Client: The target is lipoate--protein ligase from Pyrodictium, possibly just one domain of it.

Target sequence: MPHLVSSLHSVYKVIRIPGGKTLEITMTVDEECKIVYISISGDFFVYPPEALEMLERELQGCSNTDCITNMVSRTHKSAKALGFTWKQLAETITKLYRTACSSTDT

Starting nanobody: EVQLVESGGGLVQTGGSLRLSCTASGSMSIFNTMGWYRQVPGTQYELVAGIYSDGSTYYEDSVKGRFTISRDNAKNTLYLQMNSLKPEDTGMYYCAGRSRGSTGLSWGQGTQVTVSS

This is the structural model for those sequences.
């Protein structure tokens, strides 16, 4: 009996930001539109350097766009970004979330 | 997986120069961004200089015009030329890079820079 996890949806996007920088985001959601995995990479600097890894952990378990926006806002209060704005990051993650969840709507 | 090793630190007088090198054990082309961070004991890491994959650069205000970052992918080496050194430039200097698909940084072990008055 094959054991398949057909209930997970993954999306991947590379976004070109004005000034020649990039965001590279992979996101996986479950059938309940909960983020179970997210990776945020690209051509940028974040200070302190561990801030994005912490944000990834906080985004796991988010089930709506308000959760996403709140977690990014918390990171903005304690971190600086060079190569993207925190608004651009939140908008990108939110758009990917909506895309990943479009096939799981009731 | 790719190791970064810094060299070129040392003791230098105020007004002097040093050139730091950071050599990768594998292909440095796996890194999107690379940078030099420094830490004075008892403080947080500070991004001193960075270089993006397109070759554009960033410098902390306190080092602009004095420090130059450069990257030679063919030699798997990142450089920091430090001129007109000041006592406040004293610290441990670390090379770090973000590889494709990764969120975190790969770090070297650091090289000490000490600027005497």
């Amino acid at each position: 009996m094959p054991h398949l996890v057909s209930s997970l949806h993954s999306v991947y996007k590379v976004i070109r930001i004005p000034g020649g920088k990039t965001l590279e985001i992979t996101m996986t959601v479950d059938e309940e539109c909960k983020i179970v995995y997210i990776s945020i990479s690209g051509d940028f600097f974040v200070y302190p350097p561990e801030a994005l890894e912490m944000l990834e952990r906080e985004l796991q378990g988010c089930s709506n766009t308000d959760c996403i926006t709140n977690m990014v806002s918390r990171t903005h209060k304690s971190a600086k970004a060079l190569g993207f704005t925190w608004k651009q990051l939140a908008e990108t993650i939110t758009k990917l979330y909506r895309t990943a969840c479009s096939s799981t709507d009731t | 997986e790719v190791q970064l090793v810094e060299s070129g630190g040392g003791l230098v007088q105020t007004g002097g120069s040093l050139r730091l090198s950071c050599t990768a054990s594998g292909s440095m082309s796996i890194f999107n961004t690379m940078g030099w961070y420094r830490q004075v004991p008892g403080t947080q890491y500070e991004l001193v200089a960075g270089i993006y994959s397109d070759g554009s650069t960033y410098y902390e205000d306190s080092v602009k015009g004095r420090f130059t970052i450069s990257r030679d992918n063919a030699k798997n080496t990142l450089y920091l030329q430090m001129n007109s050194l000041k006592p406040e430039d004293t610290g441990m200097y670390y090379c770090a890079g973000r590889s494709r698909g990764s969120t975190g940084l790969s770090w070297g072990q650091g090289t000490q820079v000490t600027v005497s008055s």

Where is the site?

Consultant: It centres on the target's strand and loop residues from Ser39 to Tyr47, flanked by Lys21, Leu82 and a helix running from Pro49 to Glu56. Numbering is sequential along each chain, without an antibody scheme. All structures and binding effects here are computed, so experiments might disagree.

Client: What happens on changing the binder's aspartate 54 to lysine?

Consultant: A large predicted loss, so the starting design remains the baseline. Asp54, in CDR2, forms a salt bridge with target Lys21. The variant cannot be placed reliably, but pairing two positive charges probably turns attraction into repulsion.

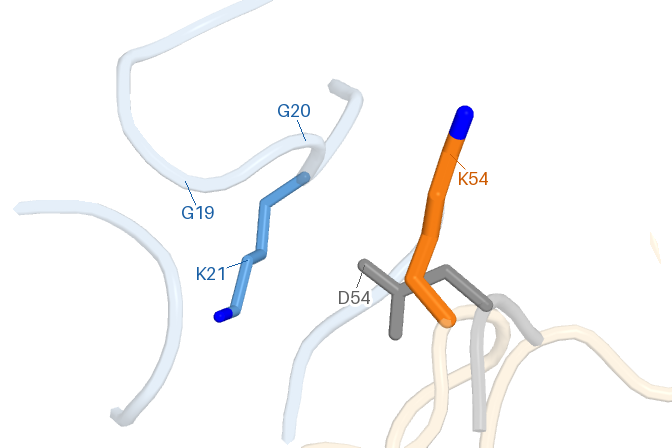
Aspartate 54 to lysine near target Lys21, with the old side chain gray, the new one orange and target residues blue. Dashes in these pictures mark polar contacts in a single prediction; a bond that most other predictions lack is treated as absent in the text.

Client: And tyrosine 52 to threonine?

Consultant: That is predicted to be severely damaging. This CDR2 tyrosine lies against target Lys21, Asp43, Phe44 and Phe45 and hydrogen-bonds to the Leu82 backbone. Threonine presumably cannot span that surface, and no dependable complex emerges.

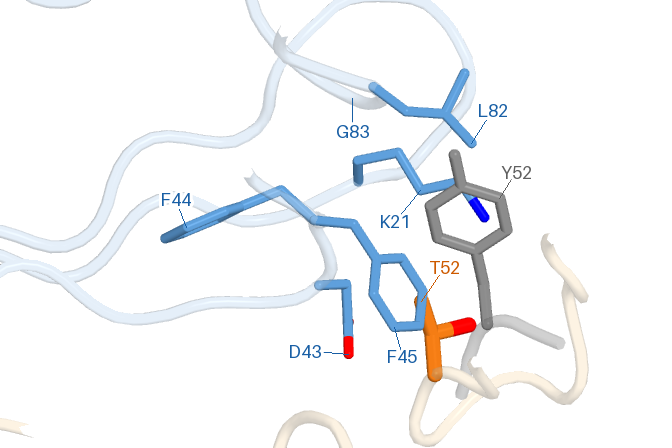
Tyrosine 52 to threonine, with target Lys21, Asp43 and Phe45.

Client: What about tyrosine 52 to serine?

Consultant: Predicted affinity is far lower, and the binding geometry is uncertain. Serine, like threonine, offers a hydroxyl without the ring, suggesting that tyrosine's reach and broad face matter. Tyr52 stays.

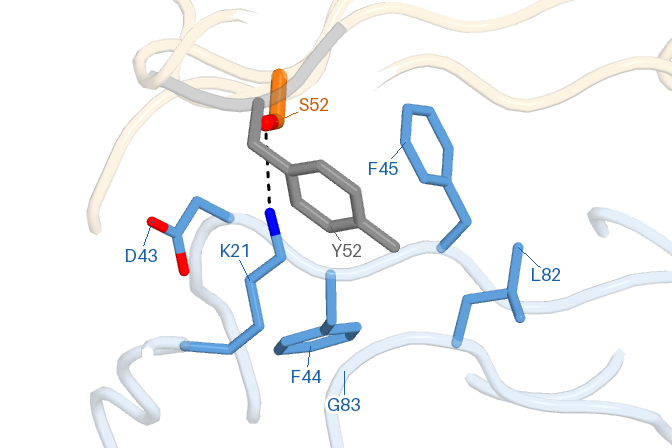
Tyrosine 52 to serine, with target Phe44, Phe45 and Leu82.

Client: How does threonine 103 to lysine fare?

Consultant: The predicted effect is strongly negative, so threonine stays. In CDR3, Thr103 hydrogen-bonds to target Glu56 and the Ile40 backbone while nestling against Leu52 and Glu53. Lysine might seem suited to those acids, but is probably too long. Its own contacts cannot be assigned.

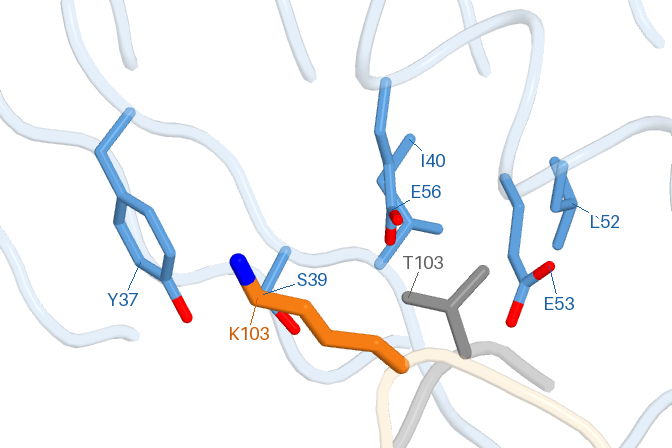
Threonine 103 to lysine, with target Ile40, Leu52 and Glu56.

Client: And threonine 33 to serine, in CDR1?

Consultant: A predicted gain, making this the baseline. Serine keeps the hydrogen bond to the target's Phe44 backbone and the contact with Phe45. It packs less widely, but its backbone now bonds to target Asp43. Losing the methyl group may let the loop settle better.

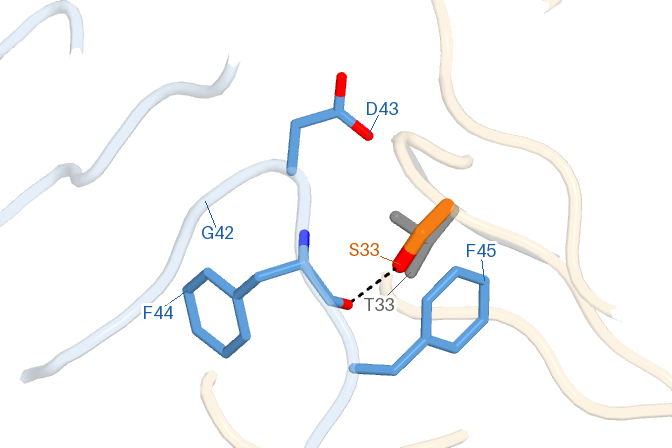
Threonine 33 to serine, with target Asp43, Phe44 and Phe45.

Client: Suppose we combine serine 33 to aspartate, isoleucine 51 to valine, tyrosine 58 to phenylalanine and serine 102 to lysine?

Consultant: Predicted affinity is much lower, and none is kept. In the baseline, Ser33 bonds to target Asp43, Ile51 grazes target Phe45, Tyr58 rests on target Leu82, and the Ser102 backbone bonds to target Ser41. The variant has no trustworthy placement. Aspartate beside Asp43 could be repelled, but no single substitution can be blamed.

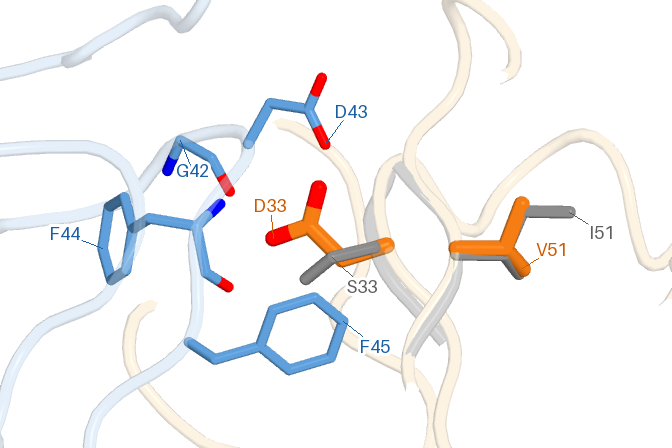
Serine 33 to aspartate and isoleucine 51 to valine, overlaid on the baseline pose near target Asp43 and Phe45.

Client: What of tyrosine 58 to lysine with serine 99 to methionine?

Consultant: The pair is predicted to be tolerated, with no real change, so the baseline stands. Lysine touches target Leu82 as tyrosine does, perhaps through its hydrocarbon stem. Methionine, like serine, only skims target Ser41.

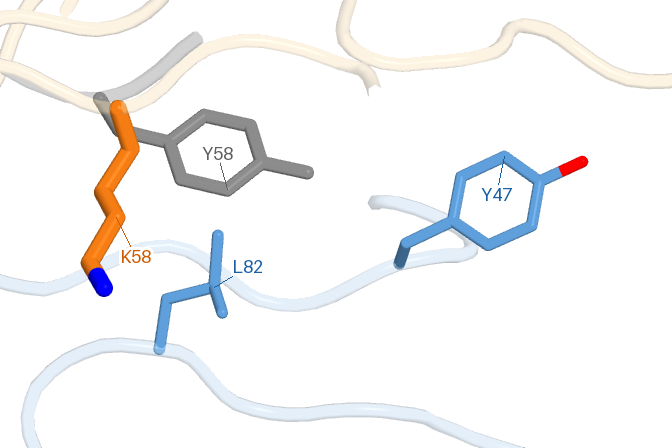
Tyrosine 58 to lysine, with target Tyr47 and Leu82.

Client: And asparagine 32 to tyrosine?

Consultant: This is predicted to be advantageous and joins the baseline. The CDR1 asparagine covers target Gly42 and Asp43; tyrosine also reaches Thr22 and Glu24, hydrogen-bonding to the latter. That wider coverage plausibly explains the gain. Elsewhere, binder Tyr37 meets target Pro49, while binder Ser102 loses its backbone bond to target Ser41.

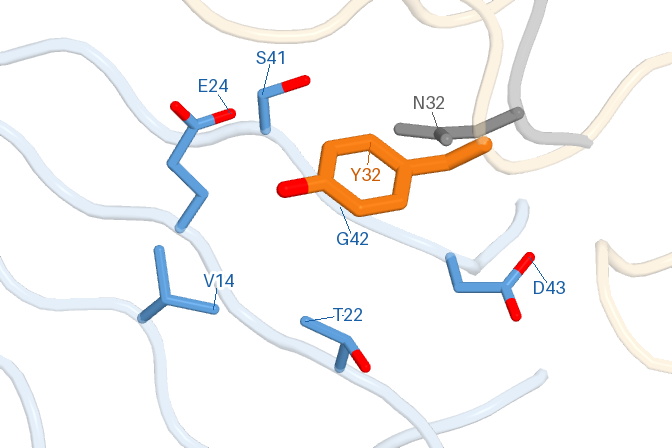
Asparagine 32 to tyrosine, with target Thr22, Glu24 and Asp43.

Client: In CDR3, what about serine 99 to arginine, arginine 100 to serine, serine 102 to valine and glycine 104 to arginine?

Consultant: The predicted effect is positive, and all four carry forward. Ser100 hydrogen-bonds to target Glu24, which the old arginine hardly contacts. Arg104 lies against target Glu53, bringing positive charge to an acidic helix that glycine scarcely reaches. Arg99 preserves a backbone bond to target Ser41, and position 102 remains peripheral. Binder Thr103 also regains contacts with target Ile40 and Leu52. The credit belongs to the set.

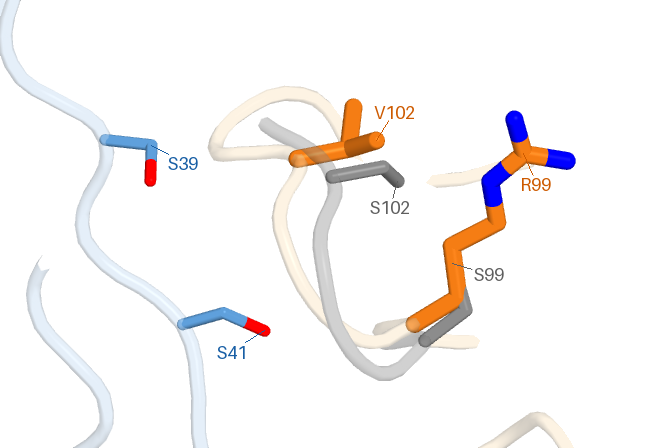
Serine 102 to valine and serine 99 to arginine, with target Ser39 and Ser41.

Client: How about tyrosine 32 to asparagine with threonine 103 to serine?

Consultant: A predicted loss, so neither is adopted. Asn32 gives up target Thr22 and Glu24. Ser103 still bonds to target Glu56, but loses the Ile40 backbone bond and the packing against Leu52 and Glu56. Both smaller side chains may contribute, despite a new backbone bond from binder Val102 to target Ser41.

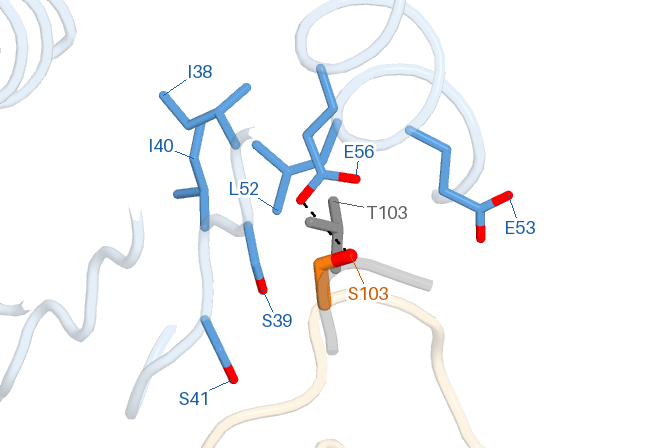
Threonine 103 to serine, with target Ile40, Leu52 and Glu56.

Client: And serine 33 to leucine?

Consultant: Predicted affinity is far lower, leaving the baseline unchanged. Leucine contacts target Phe44 and Phe45, but serine's hydrogen bonds to Asp43 and the Phe44 backbone disappear. Binder Tyr32 also loses packing against target Glu24. Despite its aromatic neighbours, this position seems to need a polar group.

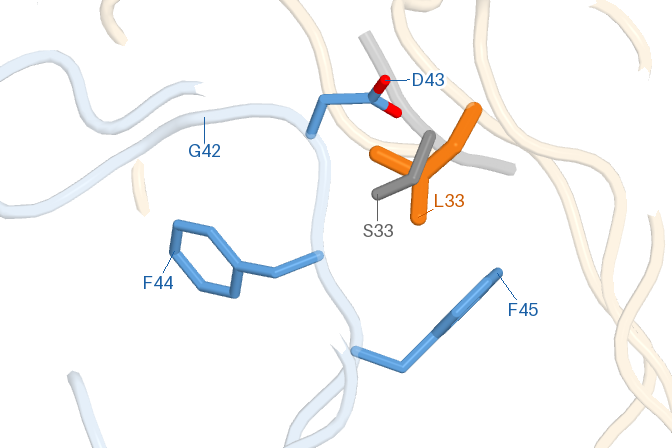
Serine 33 to leucine, with target Asp43, Phe44 and Phe45.

Client: What does glycine 50 to threonine do?

Consultant: It is predicted to be very damaging and is dropped. This CDR2 glycine just brushes target Phe45. A branched side chain may crowd that ring, although without a reliable model of the variant the contacts cannot confirm it.

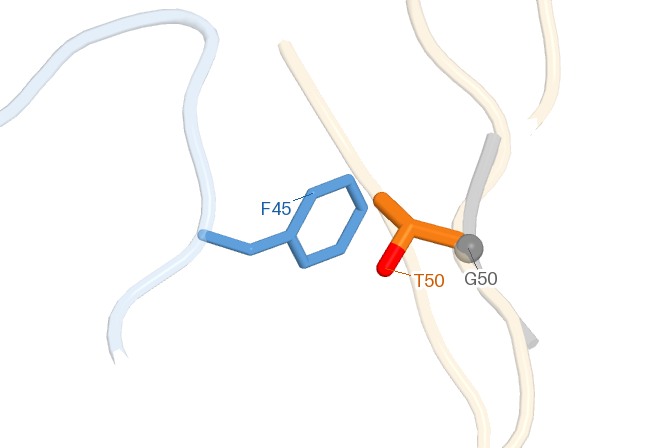
Glycine 50 to threonine, overlaid on the baseline pose beside target Phe45.

Client: Consider tyrosine 32 to phenylalanine, serine 56 to asparagine, arginine 98 to histidine and arginine 99 to glutamate.

Consultant: Together their predicted effect is negative, so the baseline holds. Phe32 keeps the ring's packing but has no hydroxyl for target Glu24. Asn56 loses the hydrogen bond to target Lys21, and Glu99 the backbone bond to target Ser41, which binder Gly101 picks up. His98 keeps arginine's contacts with target Ser41 and Phe44. Lost bonds and less positive charge near an acidic site could both matter.

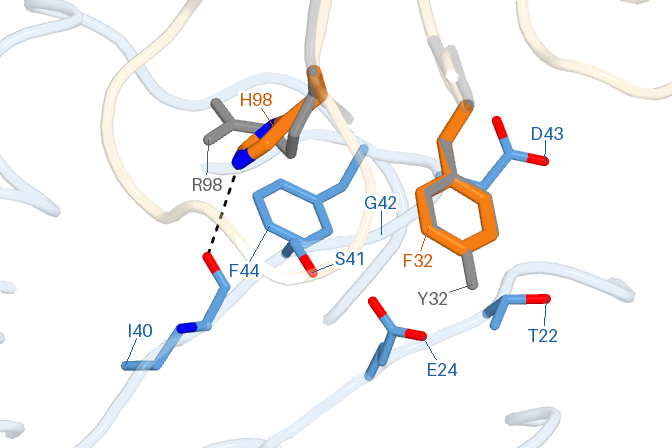
Tyrosine 32 to phenylalanine and arginine 98 to histidine, with target Glu24, Ser41 and Phe44.

Client: And glycine 35 to tryptophan with serine 53 to tyrosine?

Consultant: A large predicted loss, and both are discarded. Trp35 presses against target Phe45, which glycine only grazes, but binder Leu47 loses that contact. Tyr53 keeps the backbone bond to target Asp43 without serine's side-chain bond, and binder Asp54 ends up near that same acid. The added bulk may distort the fit.

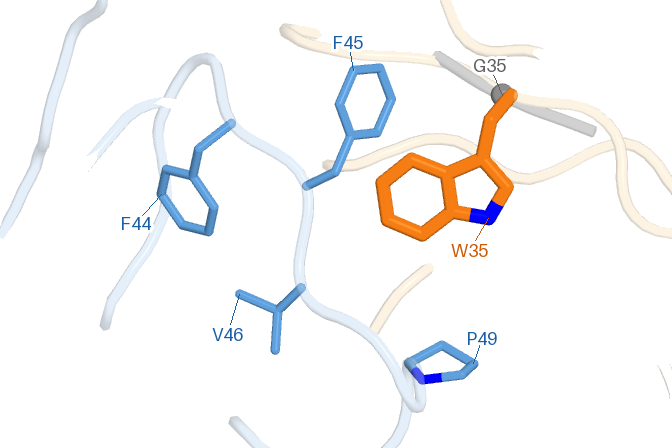
Glycine 35 to tryptophan, with target Phe44, Phe45 and Pro49.

Client: What about isoleucine 51 to valine alone?

Consultant: Predicted affinity is essentially unchanged, and isoleucine stays. Either residue makes only glancing contact with target Phe45. This suggests valine is not the main problem in the earlier variant containing it.

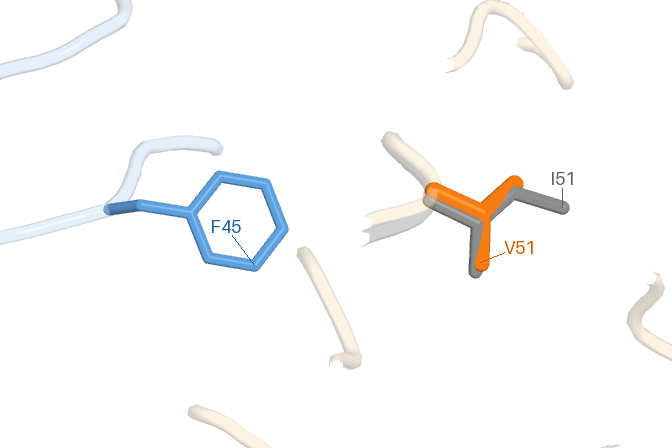
Isoleucine 51 to valine, with target Phe45.

Client: And serine 33 to asparagine with glycine 101 to threonine?

Consultant: A predicted gain, and both enter the baseline. Asn33 bonds to target Asp43 through its side chain, where serine uses its backbone, and retains the Phe44 backbone bond and Phe45 contact. Thr101 keeps glycine's backbone bonds to target Glu24 and Tyr37, and may stiffen CDR3. Either could help, even though binder Tyr52 loses contact with target Phe44 and binder Ser56 its bond to target Lys21.

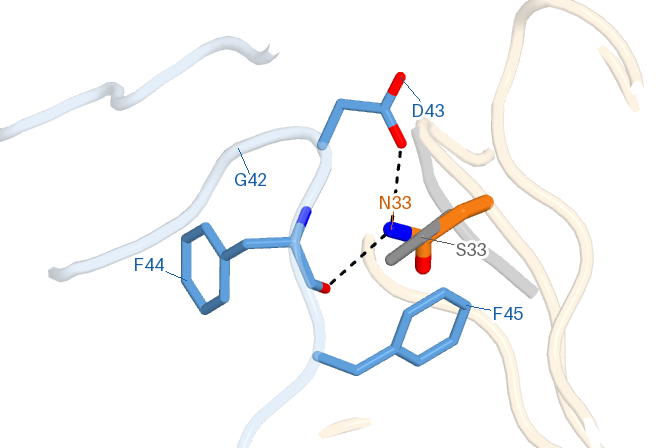
Serine 33 to asparagine, with target Asp43, Phe44 and Phe45.

Client: Which design comes out best overall?

Consultant: That one, with a confidently modelled interface and a large predicted gain over the start.

Final sequence: EVQLVESGGGLVQTGGSLRLSCTASGSMSIFYNMGWYRQVPGTQYELVAGIYSDGSTYYEDSVKGRFTISRDNAKNTLYLQMNSLKPEDTGMYYCAGRRSTVTRLSWGQGTQVTVSS

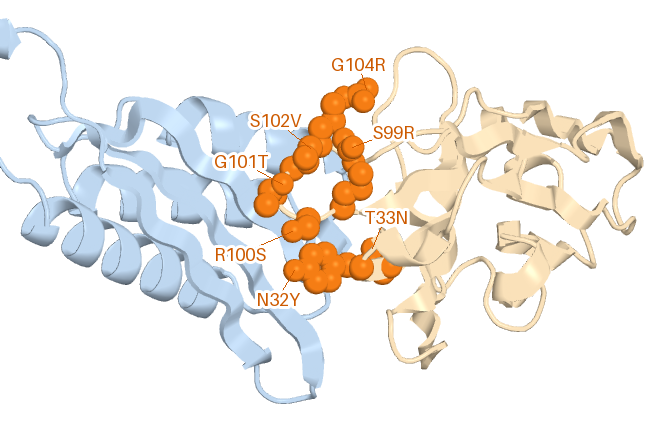
The final complex, with the target pale blue, the binder pale orange and side chains that differ from the start as orange spheres.

Client: So what does this target want from a binder?

Consultant: The predictions favor tyrosine at binder position 32, reaching target Glu24, and at 52, covering target Lys21, Asp43 and Phe45. They favor a compact, neutral hydrogen-bonding residue at 33, serine at 53 for target Asp43, aspartate over lysine at 54, and threonine at 103 between target Ile40 and Glu56. Binder Ser100 and Arg104 complement target Glu24 and Glu53, though they are supported only as part of a group. Framework aromatics and Leu47 cover target Pro49 and Phe45.

They argue against shrinking binder Tyr52, lysine at 54 or 103, leucine at 33 and threonine at 50. Aspartate at 33 and bulk at 35 or 53 also look risky, on the evidence of combined substitutions.